User: The target is a DUF4279 domain-containing protein from Cyanophyceae. Where does this antibody Fv sit on it?

Target: MNSYQLLLFAVETIDKTLQMTEKSYYRCTLCISSKIISVKEITDILGFEPTRAYEKGTLMSPRNPKSRIRQESSWYLDIELATEASFDDHIKQIISVIEKHLSQFGTLVKVCDLEIYCSFFAGEDNGQFFLNSSLLKRLTIIPIDITVALYPPTSNSEE

Starting design: VH: EVQLVQSGAEVKKPGSSVKVSCKASGYTFTSYAISWVRQAPGQGLEWMGEIDPEDGDTYYAQKFQGRVTITADESTSTAYMELSSLRSEDTAVYYCARAAEYGFDGFAYWGQGTLVTVSS VL: NFMLTQPHSVSESPGKTVTISCTRSSGYIEIYDAQWYQQRPGSAPTTVIYRDNERPSGVPDRFSGSIDSSSNSASLTISGLKTEDEADYYCQSSGGYKDRAVFGGGTKLTVL

Predicted complex (target, then binder):
Amino acid sequence: MNSYQLLLFAVETIDKTLQMTEKSYYRCTLCISSKIISVKEITDILGFEPTRAYEKGTLMSPRNPKSRIRQESSWYLDIELATEASFDDHIKQIISVIEKHLSQFGTLVKVCDLEIYCSFFAGEDNGQFFLNSSLLKRLTIIPIDITVALYPPTSNSEE
Amino acid sequence: EVQLVQSGAEVKKPGSSVKVSCKASGYTFTSYAISWVRQAPGQGLEWMGEIDPEDGDTYYAQKFQGRVTITADESTSTAYMELSSLRSEDTAVYYCARAAEYGFDGFAYWGQGTLVTVSS
Amino acid sequence: NFMLTQPHSVSESPGKTVTISCTRSSGYIEIYDAQWYQQRPGSAPTTVIYRDNERPSGVPDRFSGSIDSSSNSASLTISGLKTEDEADYYCQSSGGYKDRAVFGGGTKLTVL
Repeated sequence: MNSYQLLLFAVETIDKTLQMTEKSYYRCTLCISSKIISVKEITDILGFEPTRAYEKGTLMSPRNPKSRIRQESSWYLDIELATEASFDDHIKQIISVIEKHLSQFGTLVKVCDLEIYCSFFAGEDNGQFFLNSSLLKRLTIIPIDITVALYPPTSNSEE
Repeated sequence: EVQLVQSGAEVKKPGSSVKVSCKASGYTFTSYAISWVRQAPGQGLEWMGEIDPEDGDTYYAQKFQGRVTITADESTSTAYMELSSLRSEDTAVYYCARAAEYGFDGFAYWGQGTLVTVSS
Repeated sequence: NFMLTQPHSVSESPGKTVTISCTRSSGYIEIYDAQWYQQRPGSAPTTVIYRDNERPSGVPDRFSGSIDSSSNSASLTISGLKTEDEADYYCQSSGGYKDRAVFGGGTKLTVL
């Protein structure tokens, strides 16, 4: 590779890196928690597996016997979408799961708390999230909370 | 008025298949699941499975998994239940039943029933 | 899997009250909705109670449903009993994705 080709490769690599820091992105999880029923019971009612789960009465830090004990069972479905997926793409995916299993979620809400937990990683532009009125209406099908945890950009320009 | 009208009685030989139809009227066909429930002579009710007509997803009782196929035709507002590898103990009245509400496991409306007799 | 257990038969006189029990073998009865169906001889079932205690339109208010958490059971109560109430009665509930509709064995009500 000659010097000109090395320079073109370096410019393209730098440009792609800069584009990755300019946009907001989201990581969203459907969370089901219960003080009453187990992860196994939640899974048996739903008929599909969580991406991660923790039983009531287990250690918060399994390798530390003095860590706190979990006060409730937690059942998580992590939504894996492309980095450029919007906030409402994540919410649509979660509510679609709920709608497909609505009878089972109707049973679960009697003994579980449901939450959509979203981490919002703000880019260097003005960050925002959007829920259109149609999606807001669909969210009323089941009692479910939405939490958005805001992570500001890690800007450290030398100003 | 909601109505579920089923196909007529059938006599079948062991080892054959039967396909029962259930024509729905008086509501939006894709808004409610259709279940199939059977009742052997002198016996109780037994749930076989259901279909969501909106996306065609089916759910079968474990006892019938592999032998029952439930389908729906939106254009005719008709659900079908096909039971294969028939045995004499499959002699029963077969009912279709509509869910009371979207996403609810109880029934509000029942078809008139279809007697299927399996004999040599 | 779970079972719903009903008495095989009950009987009572016209004008009296009868209660039909439905005991759930596993899982909490109060988190799964209970339904009740009436079936007269030679006829399809009809729904008389759903969601534990709700009556479809056209079902008389002398039909009522209840839940008892301590015995893990549902009950159908028919007051002011009429001869036309003579039928088989089935309870039904759910256990989740794989057990969407499970029926009790049925109870024959005789009105003497």

Advisor: It covers a mostly helical site: K40 and D44 through G47 on one side, and E99 through Q104, T107, K110 and V111 on the other. Antibody residues are marked heavy or light, and numbering is sequential along each chain. All structures and effects on binding are computed predictions, not measurements.

User: What does the first trial, light G96N, do?

Advisor: It scores below the starting design. Light G96, in CDR-L3, only grazes target I45 and Q104. With asparagine the antibody cannot be placed reliably, though a polar amide may be a poor neighbor for that isoleucine.

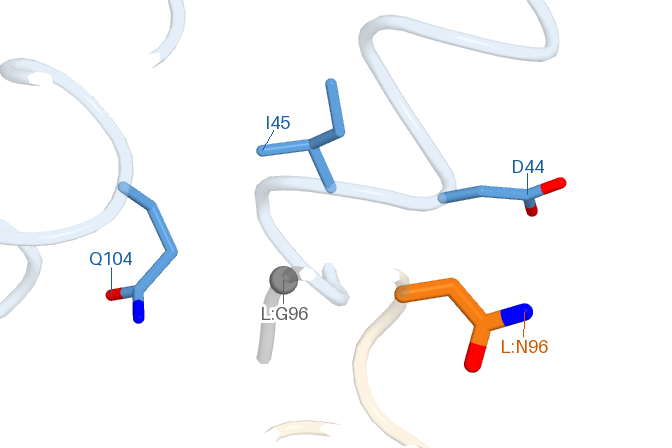
Light G96N near target D44, I45 and Q104, with the old side chain gray, the new one orange and target residues blue. Here and below, any dashes link polar atoms that lie close in one sampled model; the text follows the consensus of the predictions, so the two can differ.

User: And light Y97P?

Advisor: That is a large predicted loss. Light Y97 lies against target L46, G47, H101 and Q104, and its backbone hydrogen-bonds to that of I45. The variant's pose is uncertain, but proline lacks both the aromatic ring and a backbone NH, and could reshape the loop.

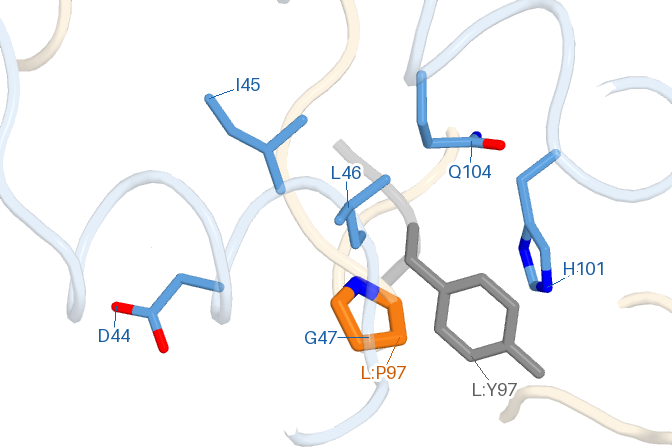
Light Y97P with target D44, I45, L46, G47, H101 and Q104.

User: What about light Y32L/R100L?

Advisor: The pair scores far below the start. Light Y32 in CDR-L1 rests on target T107, while light R100 in CDR-L3 brushes Q104. No dependable pose emerges, and this trial cannot separate the swaps.

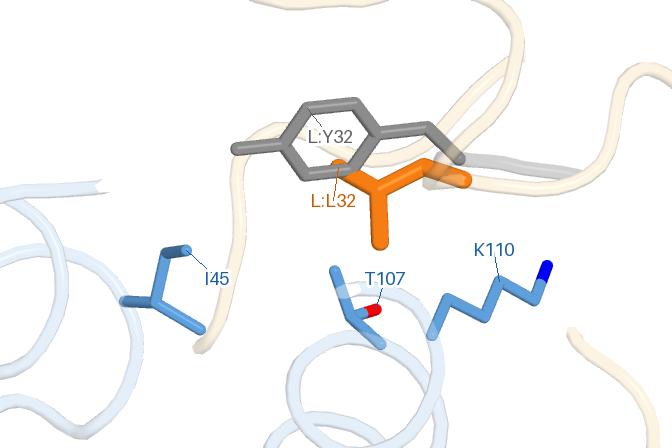
Light Y32L, overlaid on the earlier pose, with target I45, T107 and K110.

User: And light R100L alone?

Advisor: It is expected to hurt badly too. The arginine's faint contact with target Q104 does not explain so large an effect, and the leucine's contacts are unresolved. Light Y32L therefore need not be responsible for the previous loss.

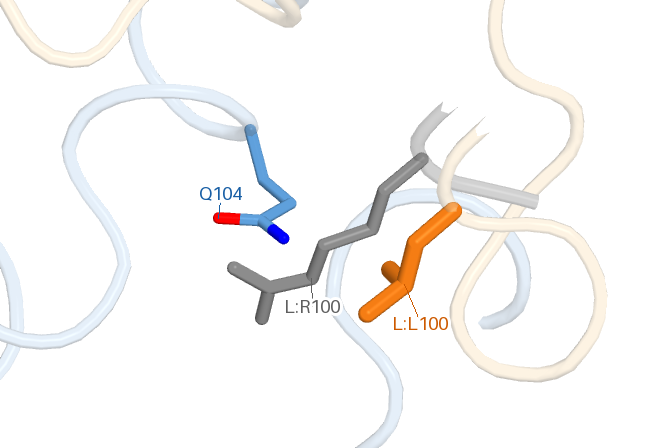
Light R100L beside target Q104.

User: How does light I31V fare?

Advisor: The predicted effect is strongly negative. Light I31 in CDR-L1 packs against target T107 and makes a backbone hydrogen bond to K110. Valine is just one carbon smaller, yet leaves the placement uncertain, so isoleucine's extra reach may matter.

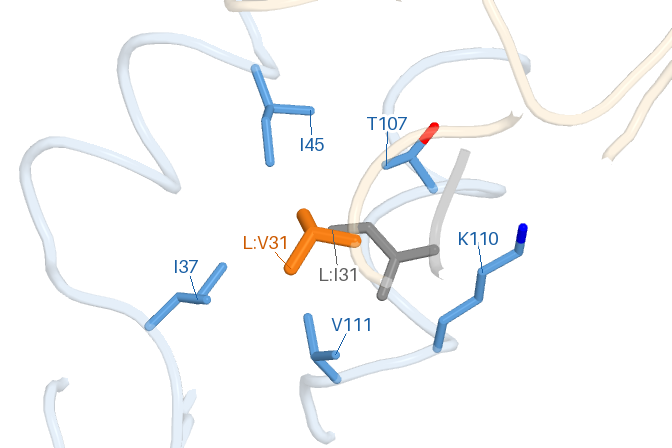
Light I31V among target I37, I45, T107, K110 and V111.

User: What about light G96Y?

Advisor: It scores far below the start, without a reliable pose. Glycine sits at the edge of target I45 and Q104, where there may be too little room for an aromatic ring.

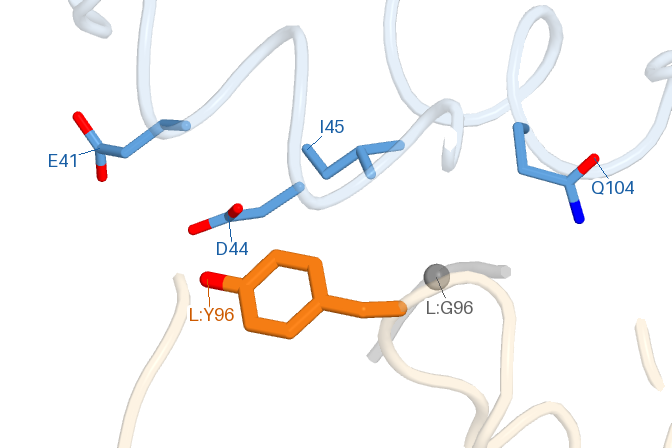
Light G96Y, overlaid on the earlier pose, with target E41, D44, I45 and Q104.

User: What does heavy Y59Q do?

Advisor: The prediction is essentially unchanged, so the swap is not kept. Heavy Y59 in CDR-H2 skims target K100, and glutamine finds no lasting contact. Elsewhere, heavy D52 gains a salt bridge to K100 and light R100 a hydrogen bond to target S103, with no net benefit.

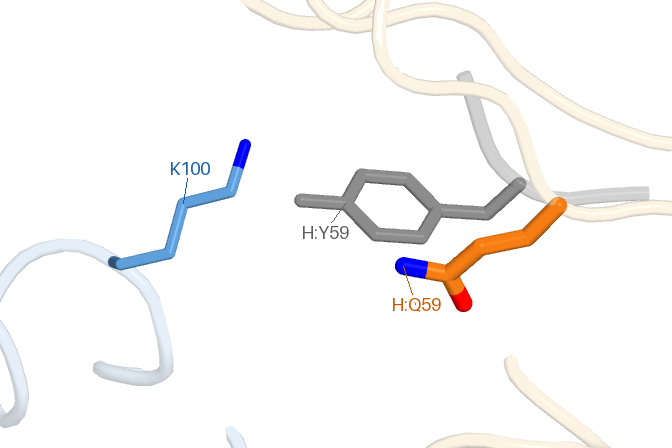
Heavy Y59Q beside target K100.

User: And heavy Y59D/light Y32N?

Advisor: Together they are predicted to destabilize the complex severely. Small polar groups replace the rings near target K100 and on T107. Lost packing is plausible, but the new contacts are unknown and neither swap is isolated.

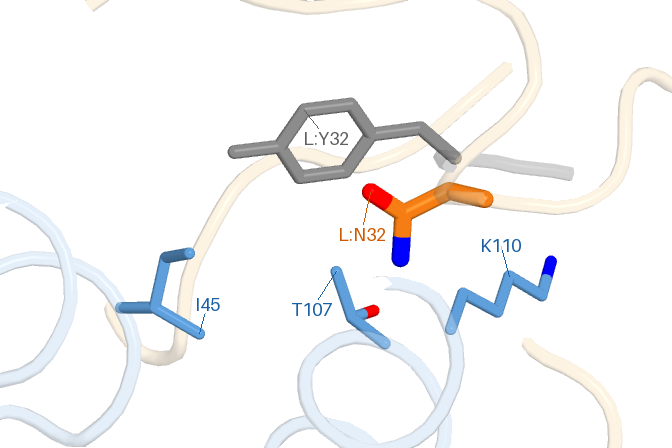
Light Y32N, overlaid on the earlier pose, with target I45, T107 and K110.

User: What about light I31Q/G96I?

Advisor: It is a large predicted loss, leaving the start as the best design so far. Glutamine puts a polar group where light I31 meets target T107, while the new isoleucine adds bulk near I45. No trustworthy pose results. The valine trial makes light position 31 a suspect, without proving it.

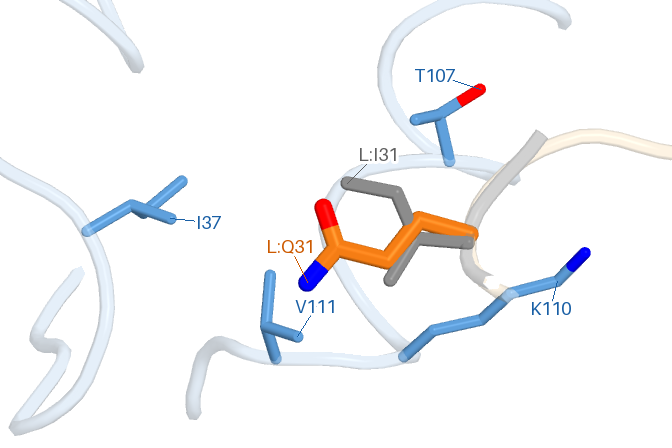
Light I31Q, overlaid on the earlier pose, with target I37, T107, K110 and V111.

User: How does heavy D105H fare?

Advisor: It is expected to help, and is carried forward. This CDR-H3 aspartate hydrogen-bonds to target S103. Histidine lies against S103, makes a backbone hydrogen bond with it, and also bonds to Q104. A polar ring may suit these uncharged residues better than a carboxylate does.

Nearby, heavy D52 gains a salt bridge to target K100, and heavy E101 takes over from heavy Y102 in packing against L102. Heavy Y102 trades its hydrogen bond to the target E99 backbone for packing on that residue, and light I31 loses its bond to K110.

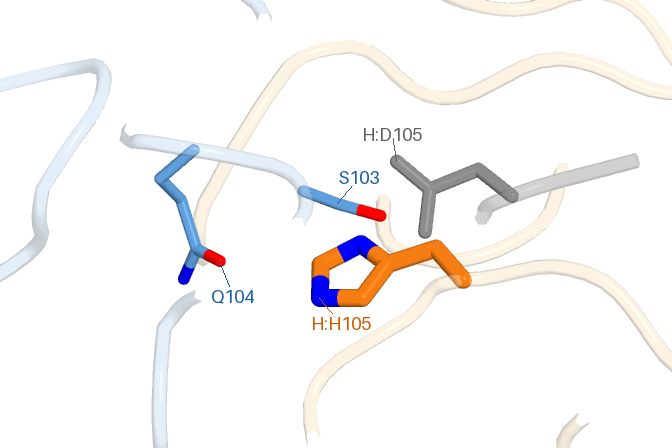
Heavy D105H with target S103 and Q104.

User: On that background, what does light D33Y do?

Advisor: It scores far below the best design so far. Light D33 in CDR-L1 forms a salt bridge with target K110, which neutral, bulky tyrosine cannot replace. The variant has no clear placement, but that charge pair is probably important.

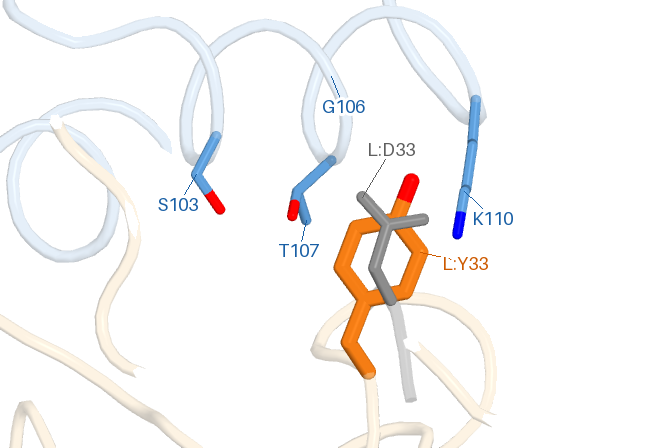
Light D33Y with target S103, G106, T107 and K110.

User: And heavy D55E/E101S?

Advisor: The predicted effect is sharply negative. Heavy D55 pairs with the charge of target K100, and heavy E101 rests on L102. Glutamate keeps the charge but lengthens the reach, while serine offers less packing surface. With the pose unresolved, either could be responsible.

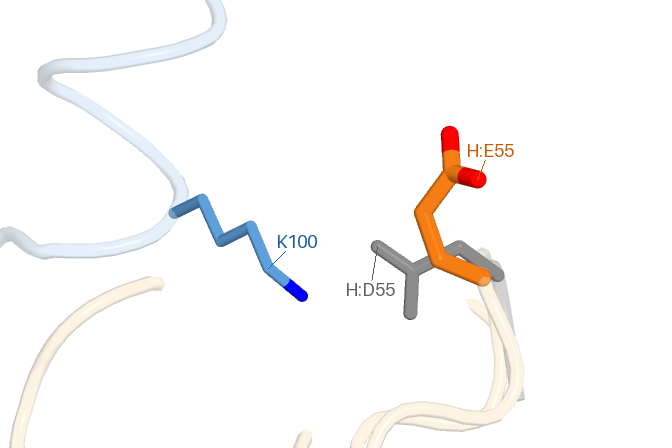
Heavy D55E, overlaid on the earlier pose, beside target K100.

User: What about heavy D52Y/light G96I?

Advisor: This is a predicted gain, and both swaps join the best design so far. Heavy position 52 gives up its salt bridge to target K100, and the tyrosine instead packs along that lysine and hydrogen-bonds to its backbone. Light I96 presses against target D44 and I45, where glycine offered almost nothing.

Heavy Y59 also settles against target K100, and light Y32 against I45. Light Y97 gains a hydrogen bond to K40 but loses its I45 backbone bond and L46 packing, and heavy E101 no longer packs against L102. Better nonpolar contact may explain the gain, though neither swap can take sole credit. Light G96I also appears in a losing pair, so its context seems to matter.

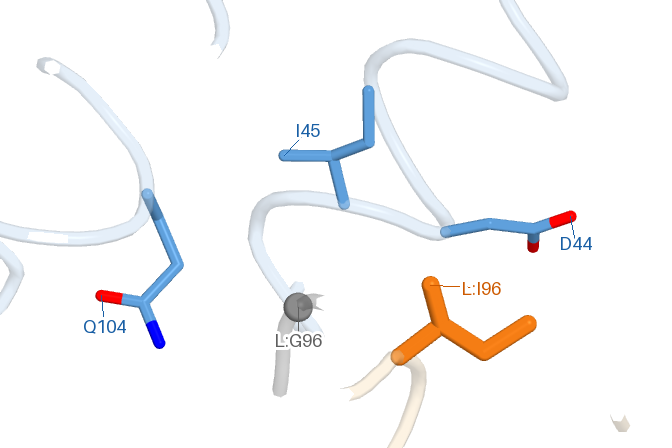
Light G96I with target D44, I45 and Q104.

User: How does heavy D55N/light Y32F compare?

Advisor: It scores below the best design so far. Heavy N55 loses the salt bridge and only grazes target K100, and heavy D57 stops packing there, although heavy E101 returns to L102. Light F32 keeps the tyrosine's contacts with target I45 and T107, so the missing charge is the likelier cause, though it is not isolated.

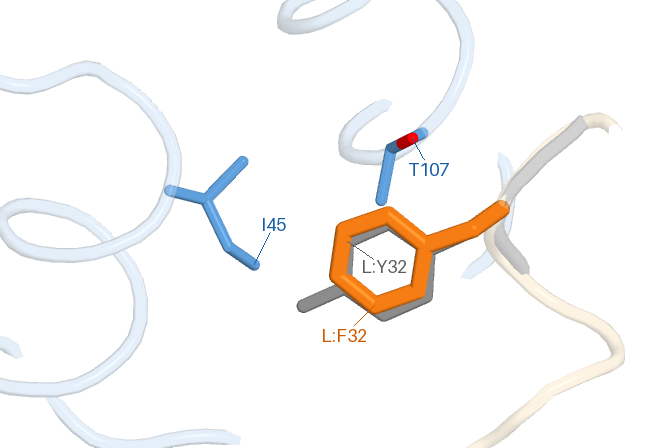
Light Y32F with target I45 and T107.

User: And heavy Y102N?

Advisor: It is expected to hurt greatly. The CDR-H3 tyrosine lies across target E99 and K100, whereas asparagine just brushes L102. Heavy G103 and H105 lose hydrogen bonds to L102 and Q104 respectively, and heavy Y59 loses its K100 packing. A new bond from light S94 to target S103 does not compensate. The ring probably helps position its whole loop.

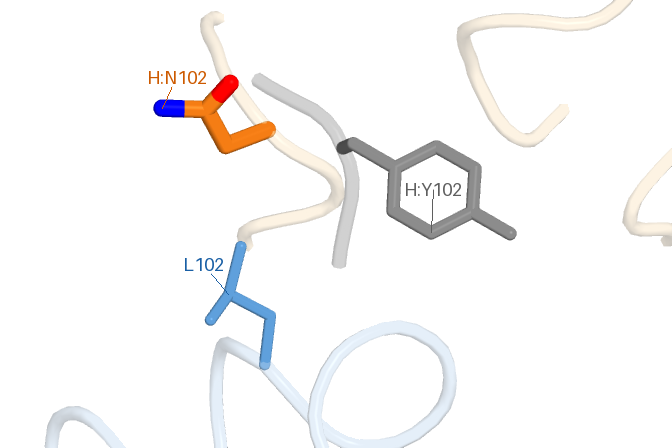
Heavy Y102N near target L102, with the old binder overlaid on the new pose.

User: What does heavy D57Y do?

Advisor: It is predicted to destabilize the complex. Heavy D57 both packs against target K100 and forms a salt bridge with it, while tyrosine hardly reaches it. Heavy Y59 shifts from K100 to H101 and heavy E101 regains L102, but light Y32 loses I45 and light Y97 its bond to K40. Charge appears more useful here than a ring.

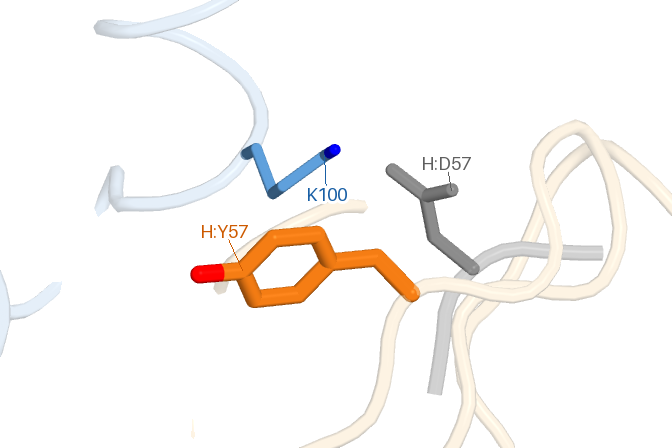
Heavy D57Y beside target K100.

User: Which design is best overall?

Advisor: The one with heavy D52Y/D105H and light G96I. It scores far above the start, with moderate confidence in its predicted interface.

Final design: VH: EVQLVQSGAEVKKPGSSVKVSCKASGYTFTSYAISWVRQAPGQGLEWMGEIYPEDGDTYYAQKFQGRVTITADESTSTAYMELSSLRSEDTAVYYCARAAEYGFHGFAYWGQGTLVTVSS VL: NFMLTQPHSVSESPGKTVTISCTRSSGYIEIYDAQWYQQRPGSAPTTVIYRDNERPSGVPDRFSGSIDSSSNSASLTISGLKTEDEADYYCQSSGIYKDRAVFGGGTKLTVL

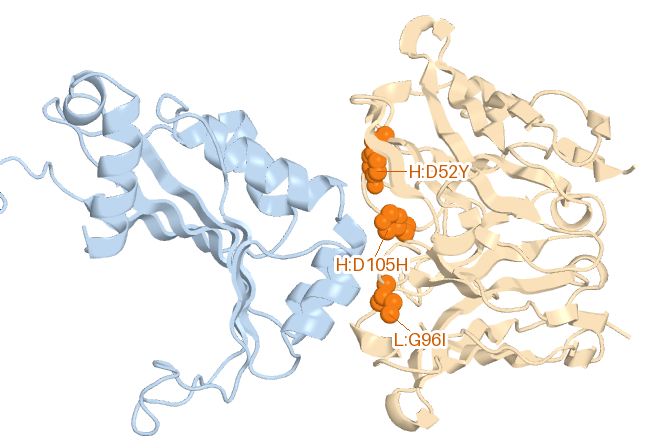
The whole final complex, with the target pale blue, the binder pale orange and side chains that differ from the start as orange spheres.

User: What does this target want from a binder?

Advisor: The predictions favor surrounding target K100 with both charge and rings: aspartates at heavy 55 and 57, and tyrosines at heavy 52 and 102. Heavy 59 is more forgiving, accepting glutamine. They also favor histidine at heavy 105 against target S103 and Q104, and aspartate at light 33 opposite K110.

Across target D44, I45 and T107, the preferred design packs with isoleucines at light 31 and 96 and aromatic rings at light 32 and 97. Light I96 and heavy Y52 are supported only as a pair. Light R100, which ends up hydrogen-bonded to target H101 and the K100 backbone, is best kept.

The predictions argue against removing the charges at heavy 55 and 57 or light 33 and 100, shrinking light I31 or heavy Y102, putting proline at light 97, and putting asparagine or tyrosine at light 96.